Substitutions in a minibinder against Turicibacter dihydrofolate reductase

Target, dihydrofolate reductase from Turicibacter: MISLIVAFDRHQLIGSKNRLPWHYKEDLAYFKQTTMGHDILMGRQTFESILSYQNKPLPNRHHYVLTTTTNYDYEEVTVLANWKTIIQNYPKEKELFIIGGRSVYEQILPYADRLYITHIDQVFEGDTYFPTIDWNEWVCMKEYLSGELRFAVYERMS

Starting minibinder, 64 residues: MDDLEEELEELVEDDEEKREAAERFLRRLEEGDIGSAFFIAFWNFEEDDEVYGAAEELIEEYAR

All structures and effects described here were predicted, and no binding measurement contributed.

1. Ser36Ala versus the starting design: predicted to bind more strongly. In binder helix 3, the serine had touched and hydrogen-bonded to target Tyr53. Alanine kept only the nonpolar contact, suggesting that a methyl group suited this aromatic neighbour better than a hydroxyl. The mutant became the parent.

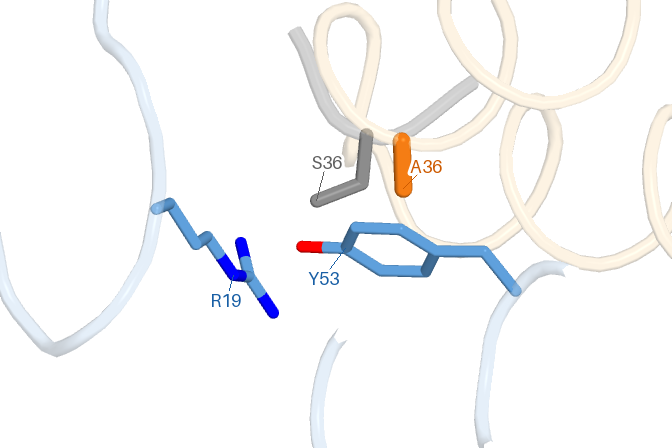
Ser36Ala near target Arg19 and Tyr53, with the old side chain gray, the new one orange and target residues blue. Each close-up shows one of several predicted models, with close polar atoms joined by dashes; the discussion ignores those that don't recur across predictions.

2. Phe38Tyr was probably a neutral change for predicted binding. The helix 3 phenylalanine had lain against target His23, Tyr24, Lys25 and Leu28, whereas tyrosine met only His23 and Lys25. The lost contacts apparently mattered little, and the parent was kept.

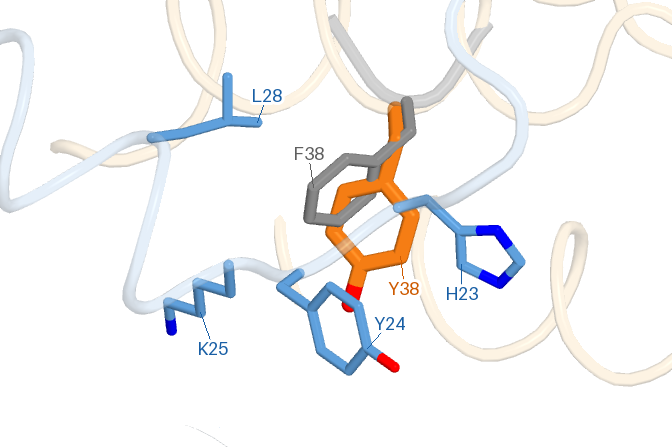
Phe38Tyr with target His23, Tyr24, Lys25 and Leu28.

3. According to the prediction, Ile34Leu made the binder no better or worse at holding the target. Both isomers only grazed target His23 from helix 3, so their branching probably had little to influence. Ile34 stayed.

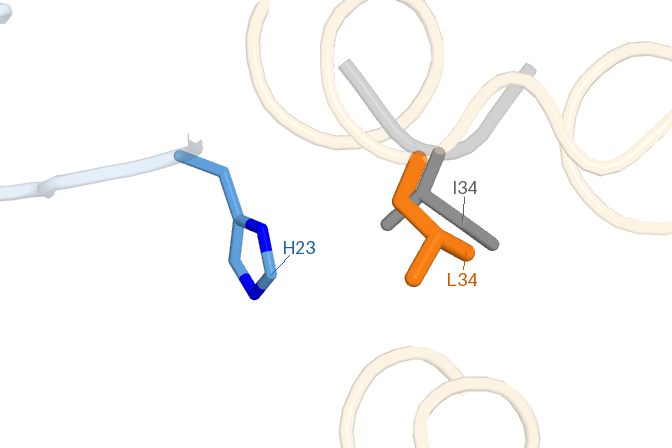
Ile34Leu beside target His23.

4. The Asp33Glu/Ile40Leu/Asn44Thr mutant was expected to lose affinity. Glutamate preserved the binder loop's salt bridge to target Arg19. In helix 3, however, residue 40 moved from target Tyr53 to Gln54, and threonine lacked the asparagine's hydrogen bond to Gln54. Binder Arg24 also lost its hold on Tyr53 and Gln54. No single substitution could be blamed, and none was kept.

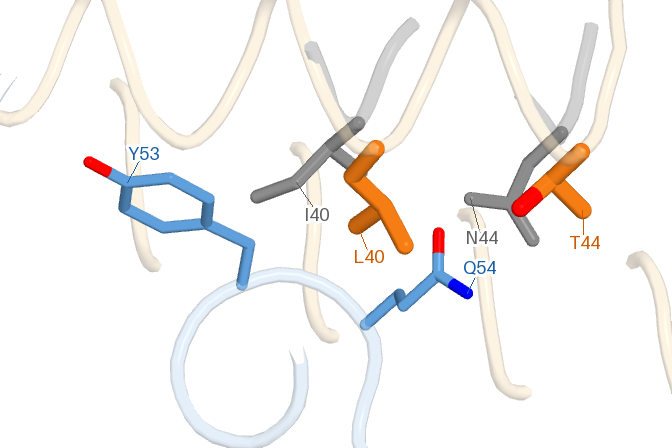
Ile40Leu and Asn44Thr with target Tyr53 and Gln54.

5. Against the parent, Glu17Asp/Arg24Lys likely lost on predicted binding. Both lay in binder helix 2. The shorter aspartate gave up a salt bridge to target Lys56. Arginine had hydrogen-bonded to the target Tyr53 backbone while lying along Tyr53, Gln54 and Asn55; lysine instead bonded to Asn55 and the Ser52 backbone, without that packing. Conserving the charges did not conserve the contacts, and the parent stood.

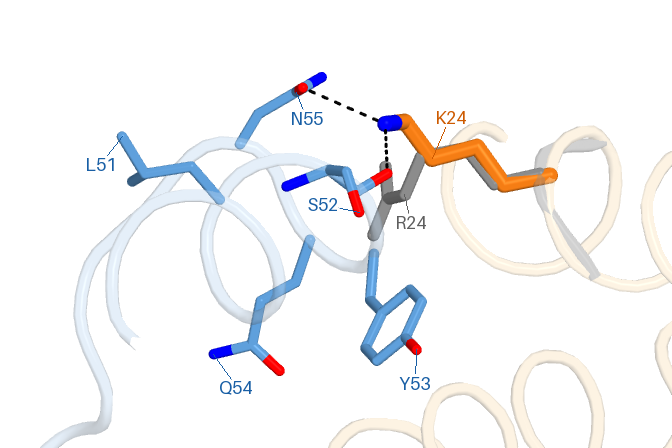
Arg24Lys beside target residues Leu51 to Asn55.

6. Asp33Phe/Phe39Tyr/Phe42Met versus the parent: far weaker in the prediction. No reliable bound arrangement emerged, so the new contacts could not be read. In the parent, which was retained, Asp33 paired with target Arg19, Phe39 met target Tyr53, Gln54 and Leu58, and Phe42 covered target Lys25, Leu28, Ala29 and Lys32. Losing a charge pair while altering central aromatic residues may have been too disruptive.

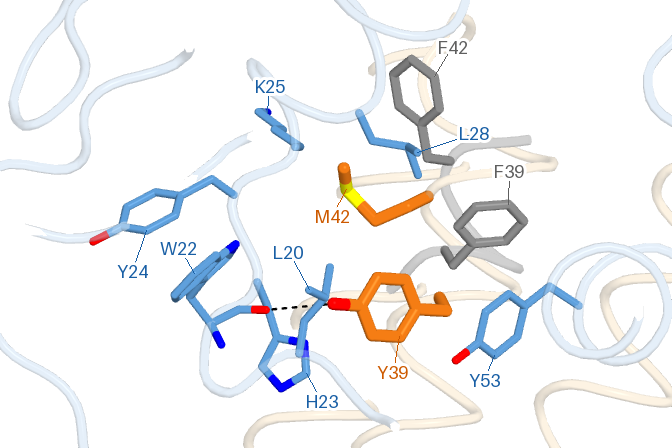
Phe39Tyr and Phe42Met with target residues including His23, Lys25, Leu28 and Tyr53.

7. Arg24His/Ile40Leu was probably a worse binder, judging from the model, and was dropped. Histidine touched only target Asn55, lacking the arginine's bond to the Tyr53 backbone. Leucine again traded Tyr53 for Gln54, and binder Arg28 also left the Tyr53 side chain. Reduced coverage of that tyrosine was a plausible cause.

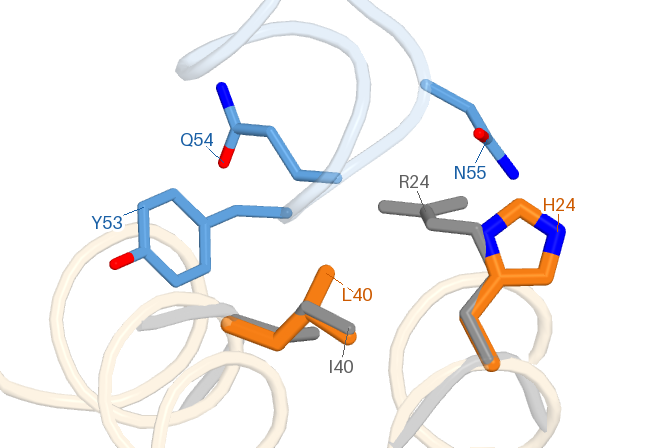
Arg24His and Ile40Leu with target Tyr53, Gln54 and Asn55, the old binder laid onto the new pose.

8. According to the prediction, Arg24Lys/Phe38Ile/Phe39Leu made the binder worse at holding the target. Lysine repeated its bonds to target Ser52 and Asn55. Isoleucine retained only target His23, while leucine kept target Tyr53 but exchanged Gln54 and Leu58 for His23 and Leu28. Hydrophobic character alone did not reproduce the rings' contacts, although the lysine might equally have explained the loss. The parent was unchanged.

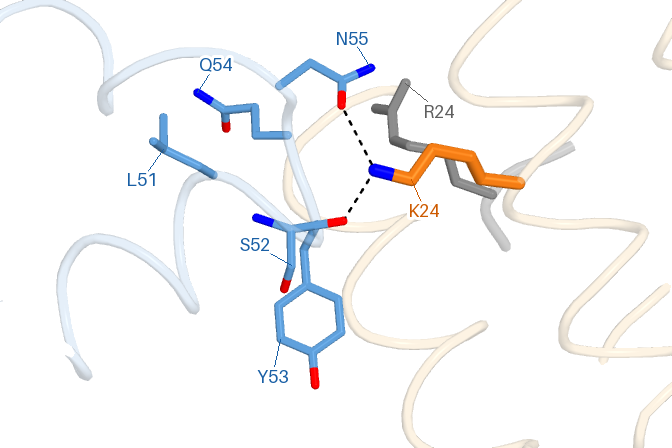
Arg24Lys with target Leu51, Ser52, Tyr53, Gln54 and Asn55.

9. The Trp43Gln mutant was expected to lose much of its affinity. From helix 3, the indole had spanned target Phe31, Lys32, Gln54, Leu58, Pro59 and Arg61; with glutamine, the complex could not be modelled confidently. A smaller, polar side chain presumably could not fill this broad, partly hydrophobic site. Trp43 was retained as an apparent anchor.

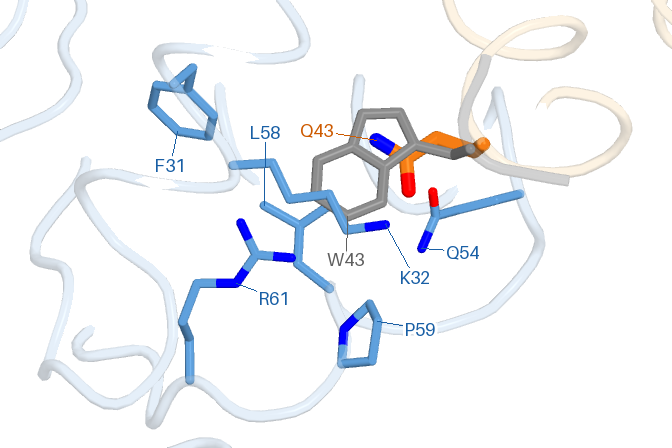
Trp43Gln amid target Phe31, Lys32, Gln54, Leu58, Pro59 and Arg61.

10. Against the parent, Arg24Ser likely lost on modelled binding and was discarded. Serine merely brushed target Tyr53, and binder Asn44 lost its hydrogen bond to target Gln54. Made alone, this substitution implicated the arginine directly, probably through its reach and flat, hydrogen-bonding guanidinium group.

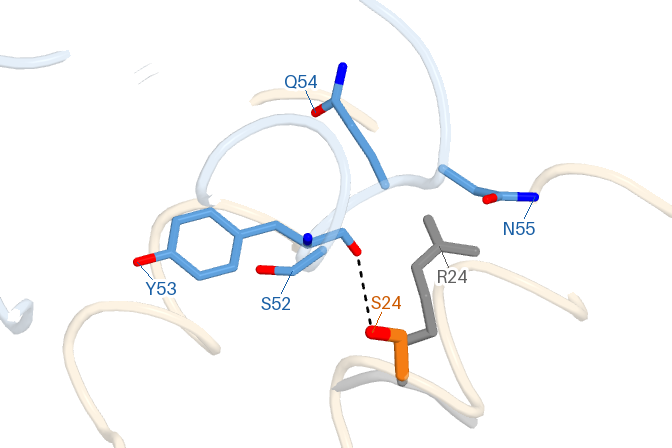
Arg24Ser beside target Ser52, Tyr53, Gln54 and Asn55.

11. Glu17Phe/Phe42Leu versus the parent: weaker, as computed. Phenylalanine at 17 could form no salt bridge and scarcely met target Lys56. Leucine at 42 kept target Leu28, Ala29 and Lys32, adding a backbone hydrogen bond to Lys32, but lost Lys25. Either substitution could have been responsible, and neither was kept.

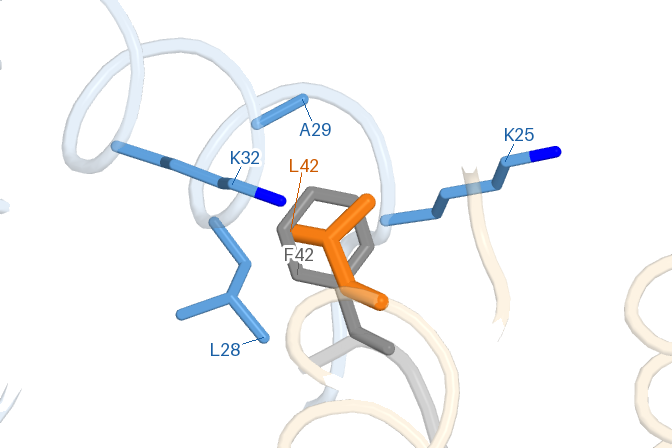
Phe42Leu with target Lys25, Leu28, Ala29 and Lys32.

12. Arg24His/Phe39His/Phe42Leu was probably a far worse binder by the prediction, and was rejected. The binder shifted on the target. His24 hardly reached target Ser52, His39 left target Gln54 and Leu58 to hydrogen-bond with His23 and the Leu20 backbone, and Leu42 slid from Ala29 and Lys32 toward His23. Binder Arg28 came near target Arg19, a potentially repulsive pairing. The new hydrogen bonds apparently did not offset the displaced packing.

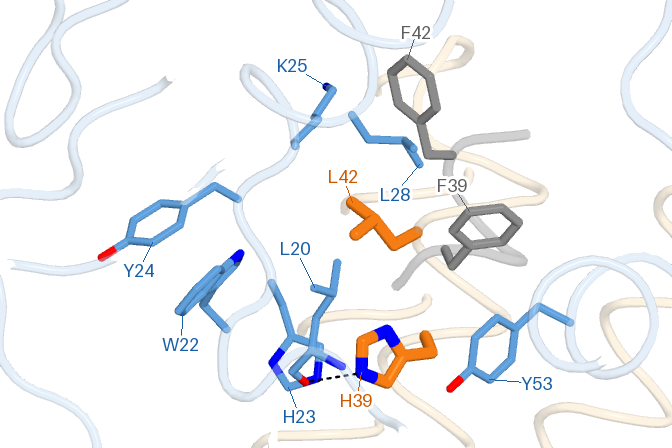
Phe39His and Phe42Leu with target residues including Leu20, His23, Leu28 and Tyr53.

13. According to the prediction, Arg24Thr made the binder worse at holding the target. Threonine only skimmed target Tyr53 and Asn55, without the arginine's backbone hydrogen bond, and binder Arg28 slipped off Tyr53. As with serine, a short hydroxyl side chain seemed unable to replace arginine, which stayed.

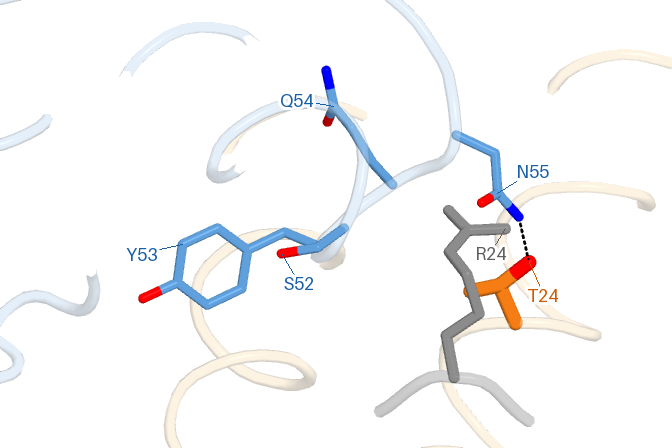
Arg24Thr beside target Ser52, Tyr53, Gln54 and Asn55.

14. The Asn44Gly/Glu56Pro mutant was expected to lose affinity and was set aside. Glycine removed the hydrogen bond to target Gln54. Binder residue 56, in helix 4, made no lasting target contact before or after. Glycine and proline both tend to destabilize helices, so the cost may also have been structural.

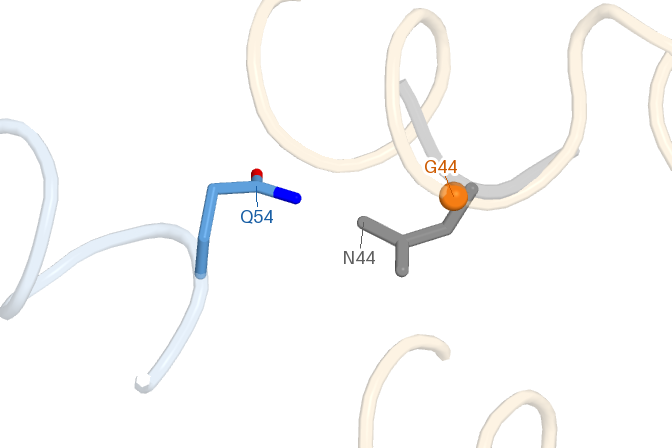
Asn44Gly beside target Gln54.

15. Against the parent, Phe38Tyr/Phe39Glu likely lost on predicted binding. Tyrosine contacted target His23, Lys25 and Leu28; glutamate met Leu28 and Tyr53 but abandoned Gln54 and Leu58. Because Phe38Tyr alone had been neutral, the glutamate was the likelier cause, plausibly by placing a charge in a largely nonpolar site. The parent remained.

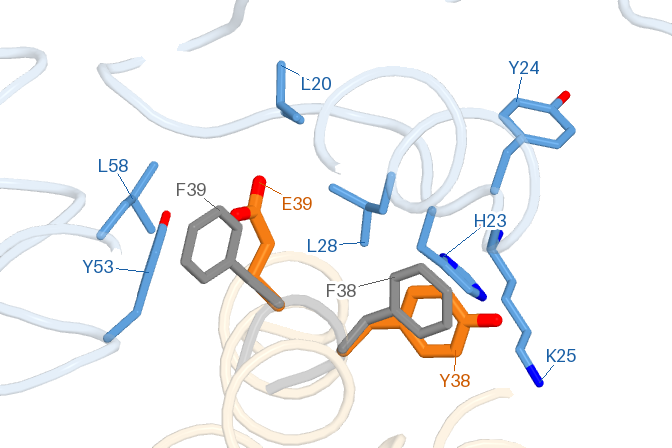
Phe38Tyr and Phe39Glu with target residues including His23, Leu28, Tyr53 and Leu58.

16. Gly35Ala/Tyr52Phe versus the parent: predicted to be stronger. Glycine in helix 3 had only faintly contacted target Leu20 and Trp22, whereas alanine rested against Leu20. In helix 4, phenylalanine kept the tyrosine's contact with target Lys25. The added methyl group may have filled a gap and stabilized the helix, although it was not tested alone. This mutant became the parent.

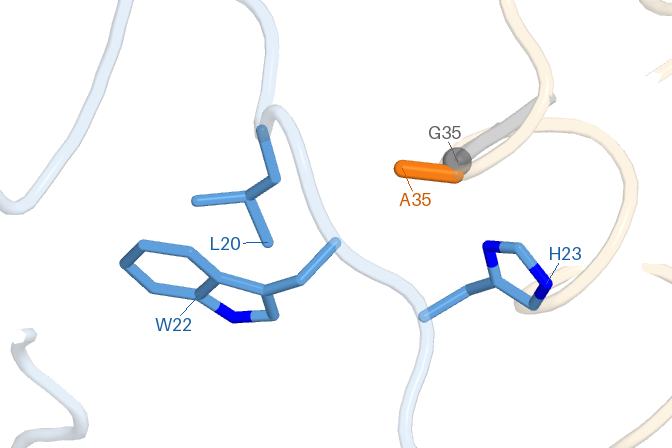
Gly35Ala with target Leu20, Trp22 and His23.

17. Glu20Gln/Phe38Ser/Phe52Tyr was probably a better binder, according to the model, and was adopted. Binder residue 20, in helix 2, had no persistent target contact in either form. Serine gave up the ring's packing against target His23, Lys25 and Leu28, keeping only marginal contact with His23 and Leu28. The restored tyrosine still met Lys25, which gained a salt bridge from binder Glu56. That pairing may have helped, but the contacts did not clearly explain the gain.

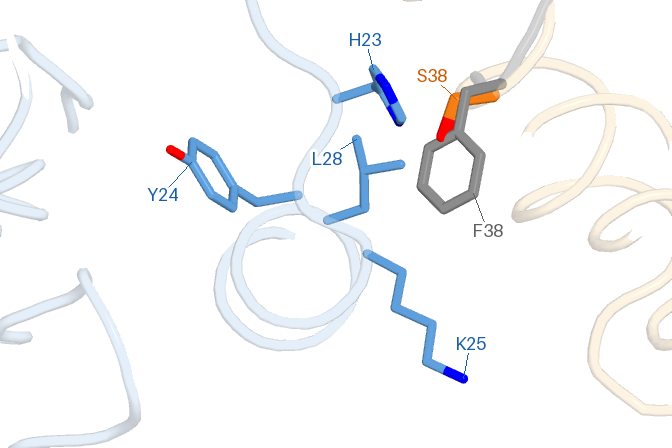
Phe38Ser with target His23, Tyr24, Lys25 and Leu28.

The best design overall was mutant 17, which carried Glu20Gln/Gly35Ala/Ser36Ala/Phe38Ser. It was predicted to bind far better than the starting design, with a confidently modelled interface.

Its sequence: MDDLEEELEELVEDDEEKRQAAERFLRRLEEGDIAAASFIAFWNFEEDDEVYGAAEELIEEYAR

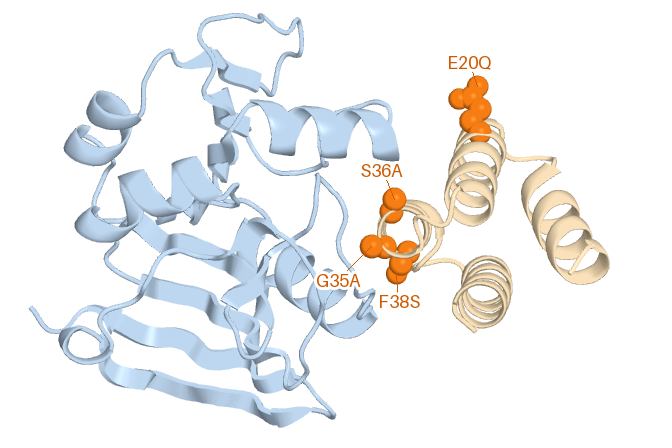
The final complex, with the target pale blue, the binder pale orange and side chains differing from the start as orange spheres.

The predictions favored an aromatic core on binder helix 3: Trp43 across target Phe31, Leu58 and Pro59, Phe39 against target Tyr53 and Leu58, and Phe42 over target Leu28, Ala29 and Lys32. The evidence was direct for Trp43 and came from combined substitutions for the phenylalanines. Small nonpolar residues suited binder positions 35 and 36, facing target Leu20 and Tyr53, while position 38 needed no ring.

Around this core, the models favored arginine at binder position 24, reaching the target Tyr53 backbone. The best design also retained Arg28 and Ile40 against that tyrosine, Asn44 bonded to target Gln54, and the acidic Asp33 and Glu56 paired with target Arg19 and Lys25, although none was tested alone. The changes to avoid, on these predictions, were shortening Arg24, putting polar or charged residues at 39 or 43, and, less certainly, removing the acid of Glu17 from target Lys56 or placing glycine and proline within the helices.